The target is a DUF3127 domain-containing protein from Bacteroidota, with this sequence: MALSVKGKVDQILKPESGVSRAGKEWSKQEFVIETDEQYPRKVCFTLFGDKVDLVKGLSAGEEVDVSFNLESREYNGRWFHNINAWKIDKVSADGNLPEPPPEFGMDDIPPEPSEDSAGDLPF

The starting design is a 65-residue minibinder: DESEENLLYYAVEYFLQYGEFPVSKEELRELARDRRVRRRVFRRMRRRYGERAREYFRMFLEALQ

Predicted structure:
């Protein structure tokens, strides 16, 4: 199941990297978003290996939609919980926005199309 | 050596996230035999995990055995 969360990039932490004695390259980078909710929360994502490329070109203050998986692991009777980001989409204010919101079926009052139609009708 | 510390610390964090080792256990055991490397890694873990650091590092070292 696909999970995602929208928010604003709060910080991008310092990348770490190196090469093992056997010659295996490794890398890690973390980033934090503040969620776009009535009660914003901070979420820290840790990226390992190739996934570090997801933050390439990302800056603090940008609006993003982060796709992630939730996974828990048990070790010696203890549970560890992980948030594994696998995609980051920048949310443009302009947006060639593909998906107007099905959730807008909730009592949101749609704007009348008149100002949006300021000469940008498909024809 | 900072590269040894950095790799062992990375392996700890990888283990806490995935329950697996990111490089061979033999290489990690070699790194973990050095008390100086273990102490530096533990110090970094204390800064990140606080009082949980000892338990987490012990779990990693036990799994590495």
């Amino acid at each position: 199941m696909a999970l995602s969360v929208k928010g604003k990039v709060d910080q991008i932490l310092k990348p770490e990297s190196g090469v093992s004695r056997a010659g295996k390259e490794w890398s890690k980078q973390e980033f934090v978003i503040e969620t776009d909710e009535q009660y914003p929360r901070k979420v820290c994502f840790t990226l390992f290996g190739d996934k570090v490329d997801l933050v390439k070109g990302l800056s603090a203050g940008e609006e993003v939609d982060v796709s992630f998986n939730l996974e828990s692991r048990e070790y010696n009777g203890r549970w560890f919980h992980n948030i594994n980001a696998w995609k980051i989409d920048k949310v443009s204010a302009d947006g060639n926005l593909p998906e107007p919101p099905p959730e807008f079926g909730m009592d949101d009052i749609p704007p009348e199309p008149s100002e949006d139609s300021a000469g940008d009708l498909p024809f | 050596d900072e590269s040894e510390e950095n790799l062992l610390y990375y392996a700890v964090e990888y283990f806490l996230q995935y329950g697996e080792f990111p490089v061979s256990k033999e290489e990690l055991r070699e790194l973990a035999r050095d008390r100086r490397v273990r102490r530096r890694v533990f110090r970094r873990m204390r800064r990140r995990y606080g009082e949980r650091a000892r338990e987490y590092f012990r779990m990693f070292l036990e799994a590495l055995q």

The site lies mostly on the target's strands. Binder helix 1 runs across target Trp26, Lys28 and Phe48, while helix 2 meets the target loop carrying Arg21. Helix 3 offers arginines to target Glu16 and Glu30, and helix 4 rests against target Tyr75, Arg78 and Phe80.

All structures here are computer models, and every effect on binding is predicted from them, not measured. Each trial mutates the best design so far, called the reference, and is compared with it.

Trial 1 makes Tyr10Phe in binder helix 1, where the tyrosine lies against target Trp26, Ser27, Lys28 and Phe48. Predicted affinity is about the same, so the starting design remains the reference. Phenylalanine keeps these neighbours except Ser27. Nearby, binder Gln17 gains contact with target Thr46, and binder Glu13 loses its packing against Lys28. The ring appears to matter more than its hydroxyl.

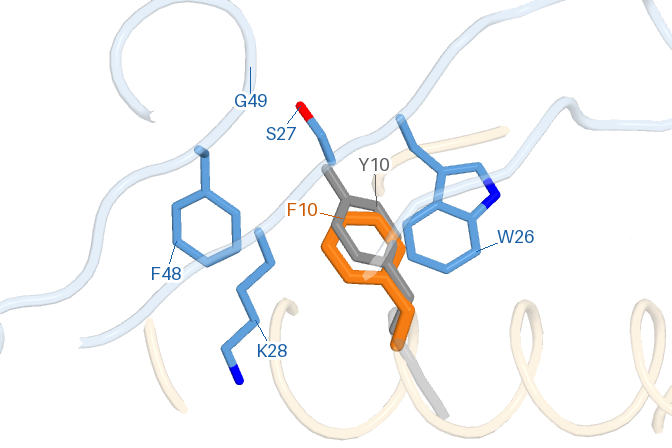
Tyr10Phe beside target Trp26, Ser27, Lys28 and Phe48, with the old side chain in gray, the new one in orange and target residues in blue. Here and below, any dashes link polar atoms that lie close in one sampled model; the text goes by what most predictions agree on, which may be fewer bonds.

In trial 2, Ala63Arg replaces a small helix 4 residue that touches target Tyr75. The variant ranks about level with the reference and is not kept. The arginine finds no lasting partner on the target, suggesting that its length and charge are tolerated but go unused.

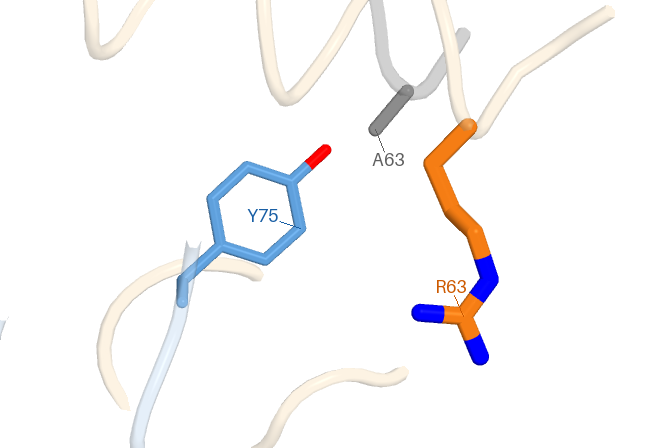
Ala63Arg next to target Tyr75.

Trial 3, Tyr10Ala, removes the binder ring that sits among target Trp26, Ser27, Lys28 and Phe48. The result is a predicted loss. The modelling no longer places the binder with confidence, so new contacts cannot be read. Since phenylalanine is tolerated here, the likely cause is the missing ring, whose broad surface a methyl group cannot replace.

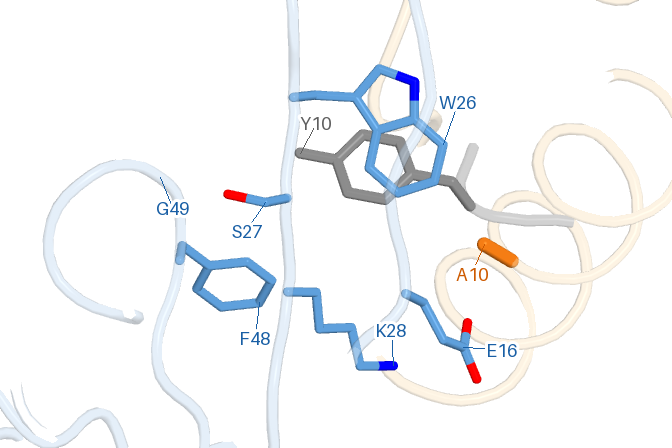
Tyr10Ala with target Trp26, Lys28 and Phe48 around it.

Trial 4 combines Tyr10Arg and Glu13Ile in helix 1. The tyrosine covers the target patch around Trp26 and Phe48, and the glutamate forms a salt bridge with target Lys28 while lying near the like-charged target Glu16. This pair ranks lower, and its position on the target is uncertain. Losing the ring or the salt bridge could be responsible, but this trial cannot separate them.

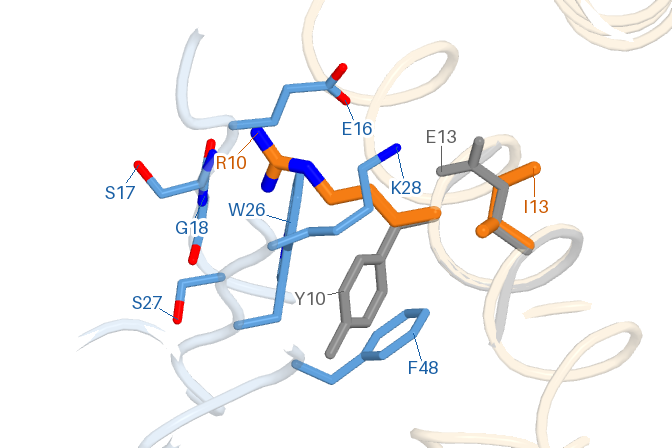
Tyr10Arg and Glu13Ile laid onto the reference pose, near target Glu16, Trp26, Lys28 and Phe48.

Leu16Gly, in trial 5, changes a helix 1 residue that only grazes target Phe80 and Asn82. Predicted affinity is lower, and no reliable arrangement of the complex emerges. Such faint contacts hardly explain the loss. Glycine tends to destabilize helices, so the cost may lie in the binder's own structure.

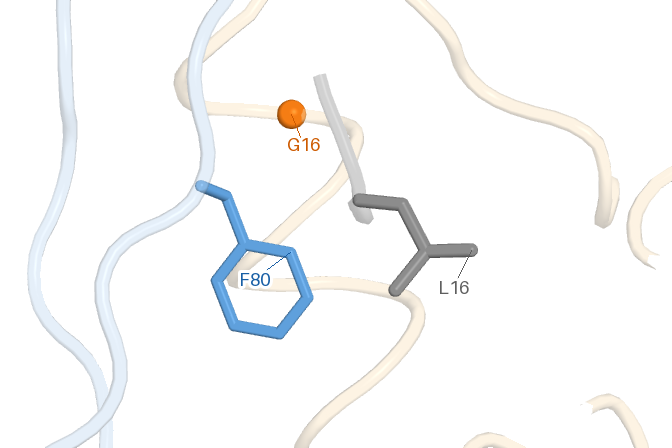
Leu16Gly overlaid on the reference pose beside target Phe80.

Trial 6 makes Leu7Ala, at a helix 1 position in contact with target Ser20 and Trp26. It ranks lower than the reference. The binder's placement becomes doubtful, plausibly because alanine is too short to reach this part of the target.

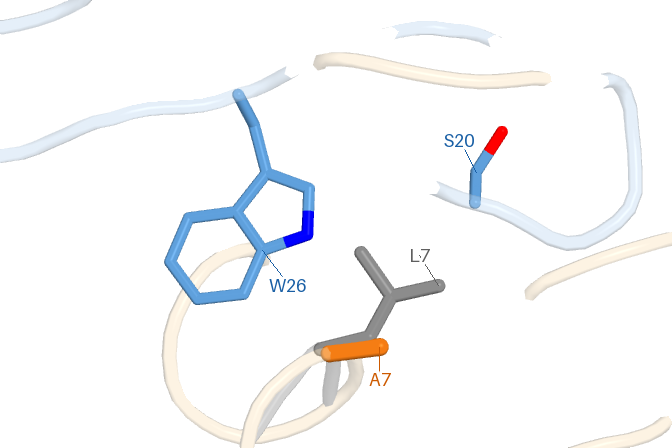
Leu7Ala laid onto the reference pose, facing target Ser20 and Trp26.

Next door in helix 1, trial 7 makes Asn6Arg, where the asparagine leans on target Trp26. This brings a predicted gain, and the variant becomes the reference. Arg6 keeps the Trp26 contact, adds a salt bridge to target Glu16 and hydrogen bonds to the backbone of target Ser17. Elsewhere, binder Gln17 gains a hydrogen bond to the backbone of target Thr46, binder Tyr18 loses its backbone bond to target Arg73, and binder Arg44 comes near the like-charged target Lys28. Arginine probably suits the spot because its long stem can lie along the tryptophan while its tip reaches polar partners.

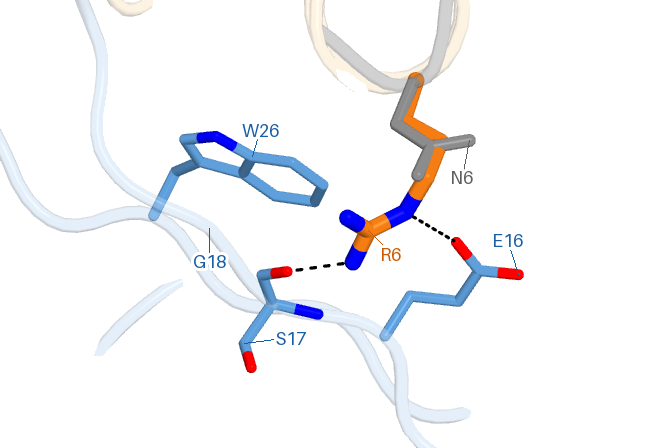
Asn6Arg with target Glu16, Ser17 and Trp26.

Trial 8 applies Leu7Ala to the new reference, again trimming the side chain that meets target Ser20 and Trp26. The predicted loss is large, and the complex cannot be modelled with confidence. Binder Arg6 apparently does not make up for a short side chain at position 7.

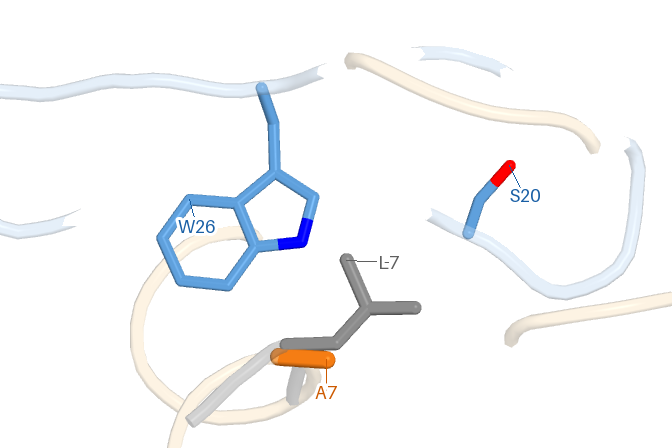
Leu7Ala beside target Ser20 and Trp26.

In trial 9, Tyr10Arg alone replaces the binder ring lying against target Trp26, Ser27, Lys28 and Phe48. The variant ranks far lower and has no well-defined binding mode. Arginine is large, so bulk alone seems insufficient. Taken with the phenylalanine and alanine results, this points to a need for an aromatic ring, and a positive charge near Lys28 may add to the cost.

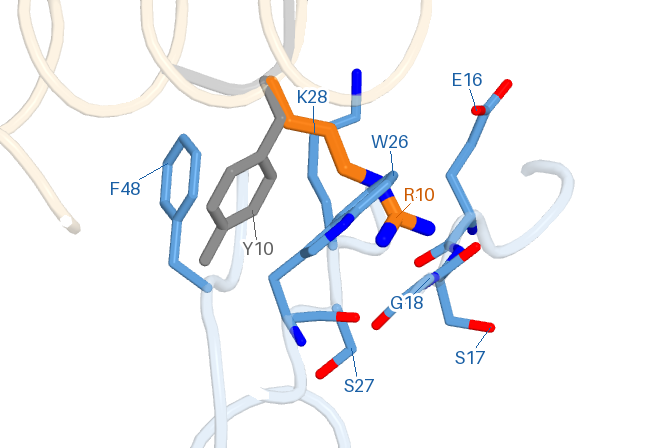
Tyr10Arg overlaid on the reference pose, among target Trp26, Ser27, Lys28 and Phe48.

Trial 10 pairs Arg6His with Gln17Asn. Binder Arg6 engages target Glu16, Ser17 and Trp26. Further along helix 1, Gln17 touches target Phe48 and makes hydrogen bonds with target Thr46, Asn82 and Asn84. Together the mutations give a predicted loss, with no trustworthy placement of the binder. Both replacements are shorter and may fall short of their partners, though neither can be blamed individually.

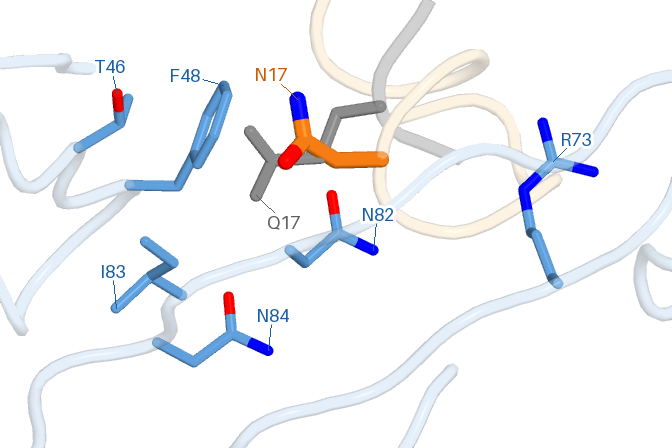
Gln17Asn near target Thr46, Phe48, Asn82 and Asn84.

Trial 11 makes Glu27Leu in helix 2, where the glutamate rests against target Arg21 and hydrogen bonds to its backbone. Predicted affinity falls, and the binder's position is left unresolved. A leucine side chain can neither accept that hydrogen bond nor complement the arginine's charge, which may account for the loss.

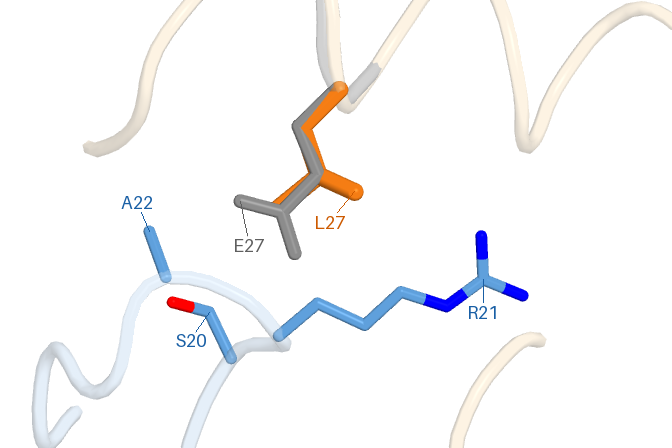
Glu27Leu laid onto the reference pose by target Ser20, Arg21 and Ala22.

With Glu4Trp, trial 12 replaces a residue early in helix 1 that forms a salt bridge with target Arg21. The ranking is essentially unchanged, and Glu4 stays. In the variant, the binder shifts and the tryptophan lies against target Ser20 and Arg21. The new packing may roughly repay the lost charge pair.

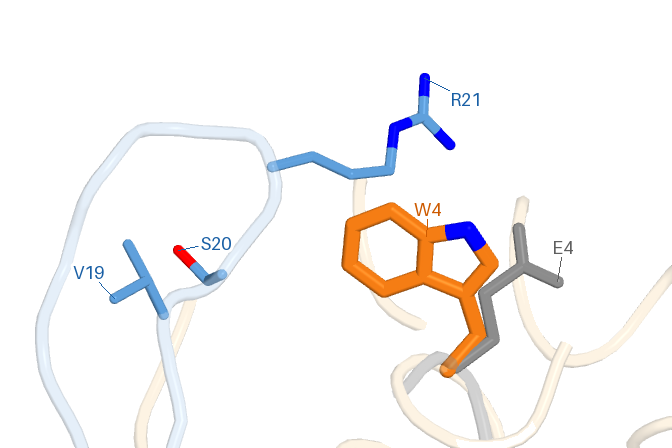
Glu4Trp near target Val19, Ser20 and Arg21, with the old binder laid onto the new pose.

Trial 13 combines Tyr18Glu and Val23Phe. Binder Tyr18, in helix 1, contacts target Phe48, and Val23, in the following loop, contacts target Lys24. The pair ranks higher, and both mutations join Arg6 in the reference. Phe23 now spans target Ser20, Lys24 and Trp26, while Glu18 only brushes target Phe48 and Arg73.

The binder also shifts. Its Leu16 gains a backbone hydrogen bond with target Asn82 as its Gln17 loses one, its Glu27 bonds to the backbone of target Ala22, and its Arg6 gives up the salt bridge to target Glu16. The wider reach of Phe23 is an appealing explanation, but neither mutation is tested alone, so the credit belongs to the pair.

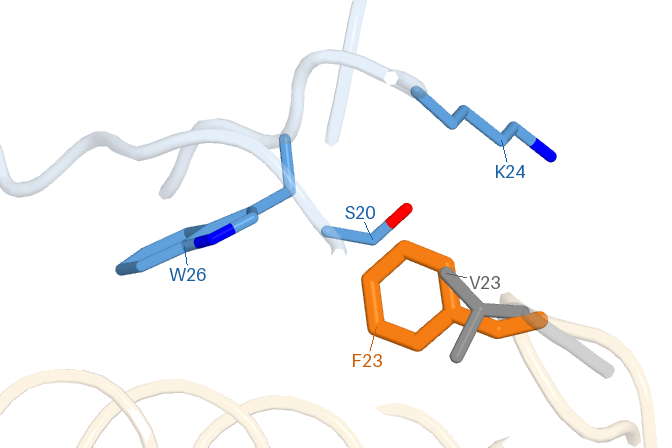
Val23Phe with target Ser20, Lys24 and Trp26.

In trial 14, the mutations are Glu13Ile and Glu18Gly. Binder Glu13 now lies against target Lys28 and Phe48, pairing with the lysine's charge while close to target Glu30. Binder Glu18 has just its light contact with target Phe48 and Arg73. Predicted affinity is much lower, and the modelled complex is too uncertain to interpret. A lost salt bridge, a helix loosened by glycine, or both could be the cause.

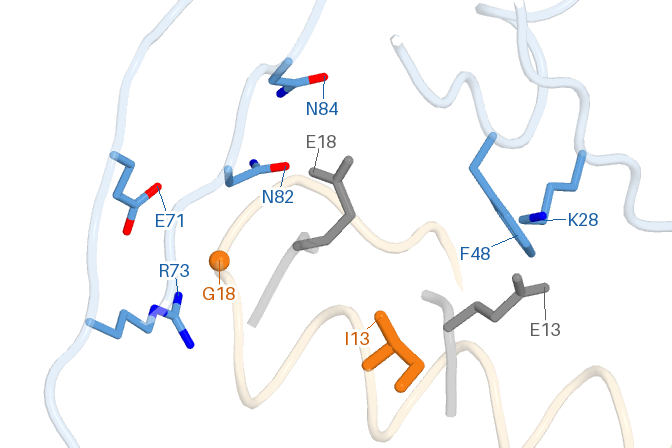
Glu13Ile and Glu18Gly with target Lys28, Phe48 and Arg73.

Trial 15 makes Leu31Ile at a helix 2 position touching target Arg21. The prediction hardly moves, so the leucine is retained. Isoleucine makes the same contact, and these similarly sized hydrophobic side chains seem interchangeable here.

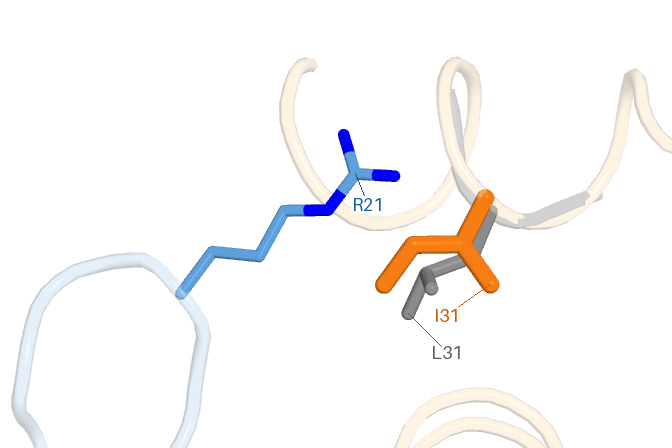
Leu31Ile beside target Arg21, with the old binder overlaid on the new pose.

Glu55Ala, in trial 16, removes a helix 4 side chain that lies along target Arg78 and forms a salt bridge with it. The variant ranks about the same and is not carried forward. Alanine loses Arg78 and only skims target Tyr75, while binder Glu13 is no longer close to the like-charged target Glu30. The bridge may be worth little, as is common when water competes for charged groups.

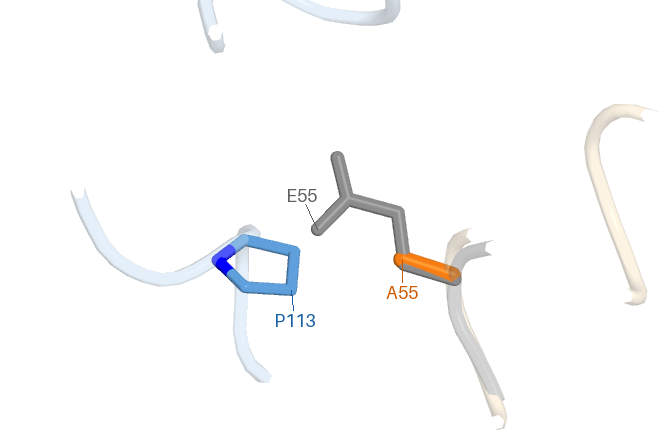
Glu55Ala with target Pro113, the old binder laid onto the new pose.

Trial 17 makes Leu7Glu, replacing the helix 1 leucine that contacts target Ser20 and Trp26. Predicted affinity is higher, and the mutation enters the reference. Glu7 gives up Trp26 but stays against Ser20 and adds a hydrogen bond to the backbone of target Arg21. This suggests that alanine's problem is reach more than lost hydrophobicity: leucine and glutamate both extend to Ser20, and glutamate also brings a hydrogen bond acceptor.

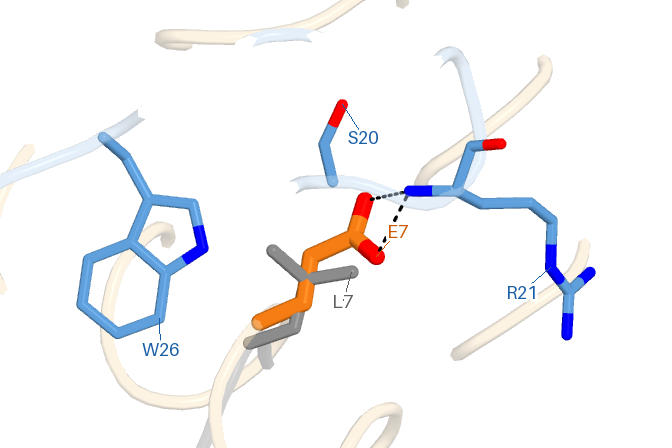
Leu7Glu among target Ser20, Arg21 and Trp26.

The best design overall carries Asn6Arg, Leu7Glu, Tyr18Glu and Val23Phe. It ranks far higher than the starting design, and its interface is predicted with confidence.

Its sequence is: DESEERELYYAVEYFLQEGEFPFSKEELRELARDRRVRRRVFRRMRRRYGERAREYFRMFLEALQ

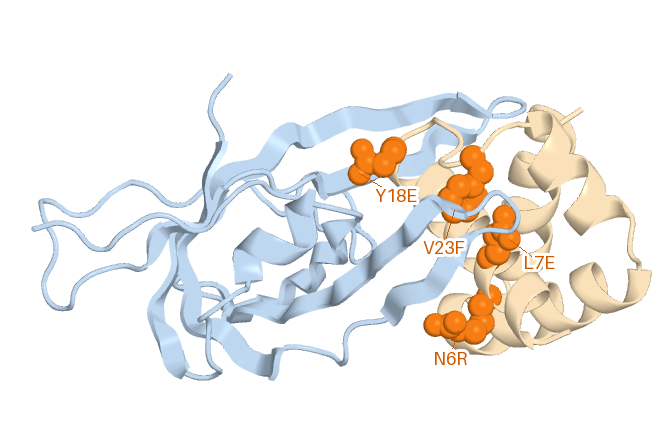
The final complex, with the target in pale blue, the binder in pale orange and the side chains that differ from the start as orange spheres.

For this target, the predictions favor an interface built around binder helix 1, with an aromatic ring at position 10 lying against target Trp26, Lys28 and Phe48. Tyrosine and phenylalanine serve about equally. Nearby, they favor long polar side chains that both pack and hydrogen bond to the target's backbone: binder Arg6 to target Ser17, binder Glu7 to target Arg21, and binder Glu27 to target Arg21 and Ala22. Binder Phe23, beside target Trp26, is favored in combination with Glu18. Binder Glu13 and Gln17 look worth keeping, although the evidence comes only from paired mutations.

The predictions disfavor alanine at binder position 7, alanine or arginine at 10, glycine at 16 and leucine at 27. Positions 4, 31, 55 and 63 each tolerate the one replacement tried, even where it removes a salt bridge. The modelled preference is for aromatic cover over the target's Trp26 and Phe48 patch, flanked by side chains long enough to reach its exposed backbone.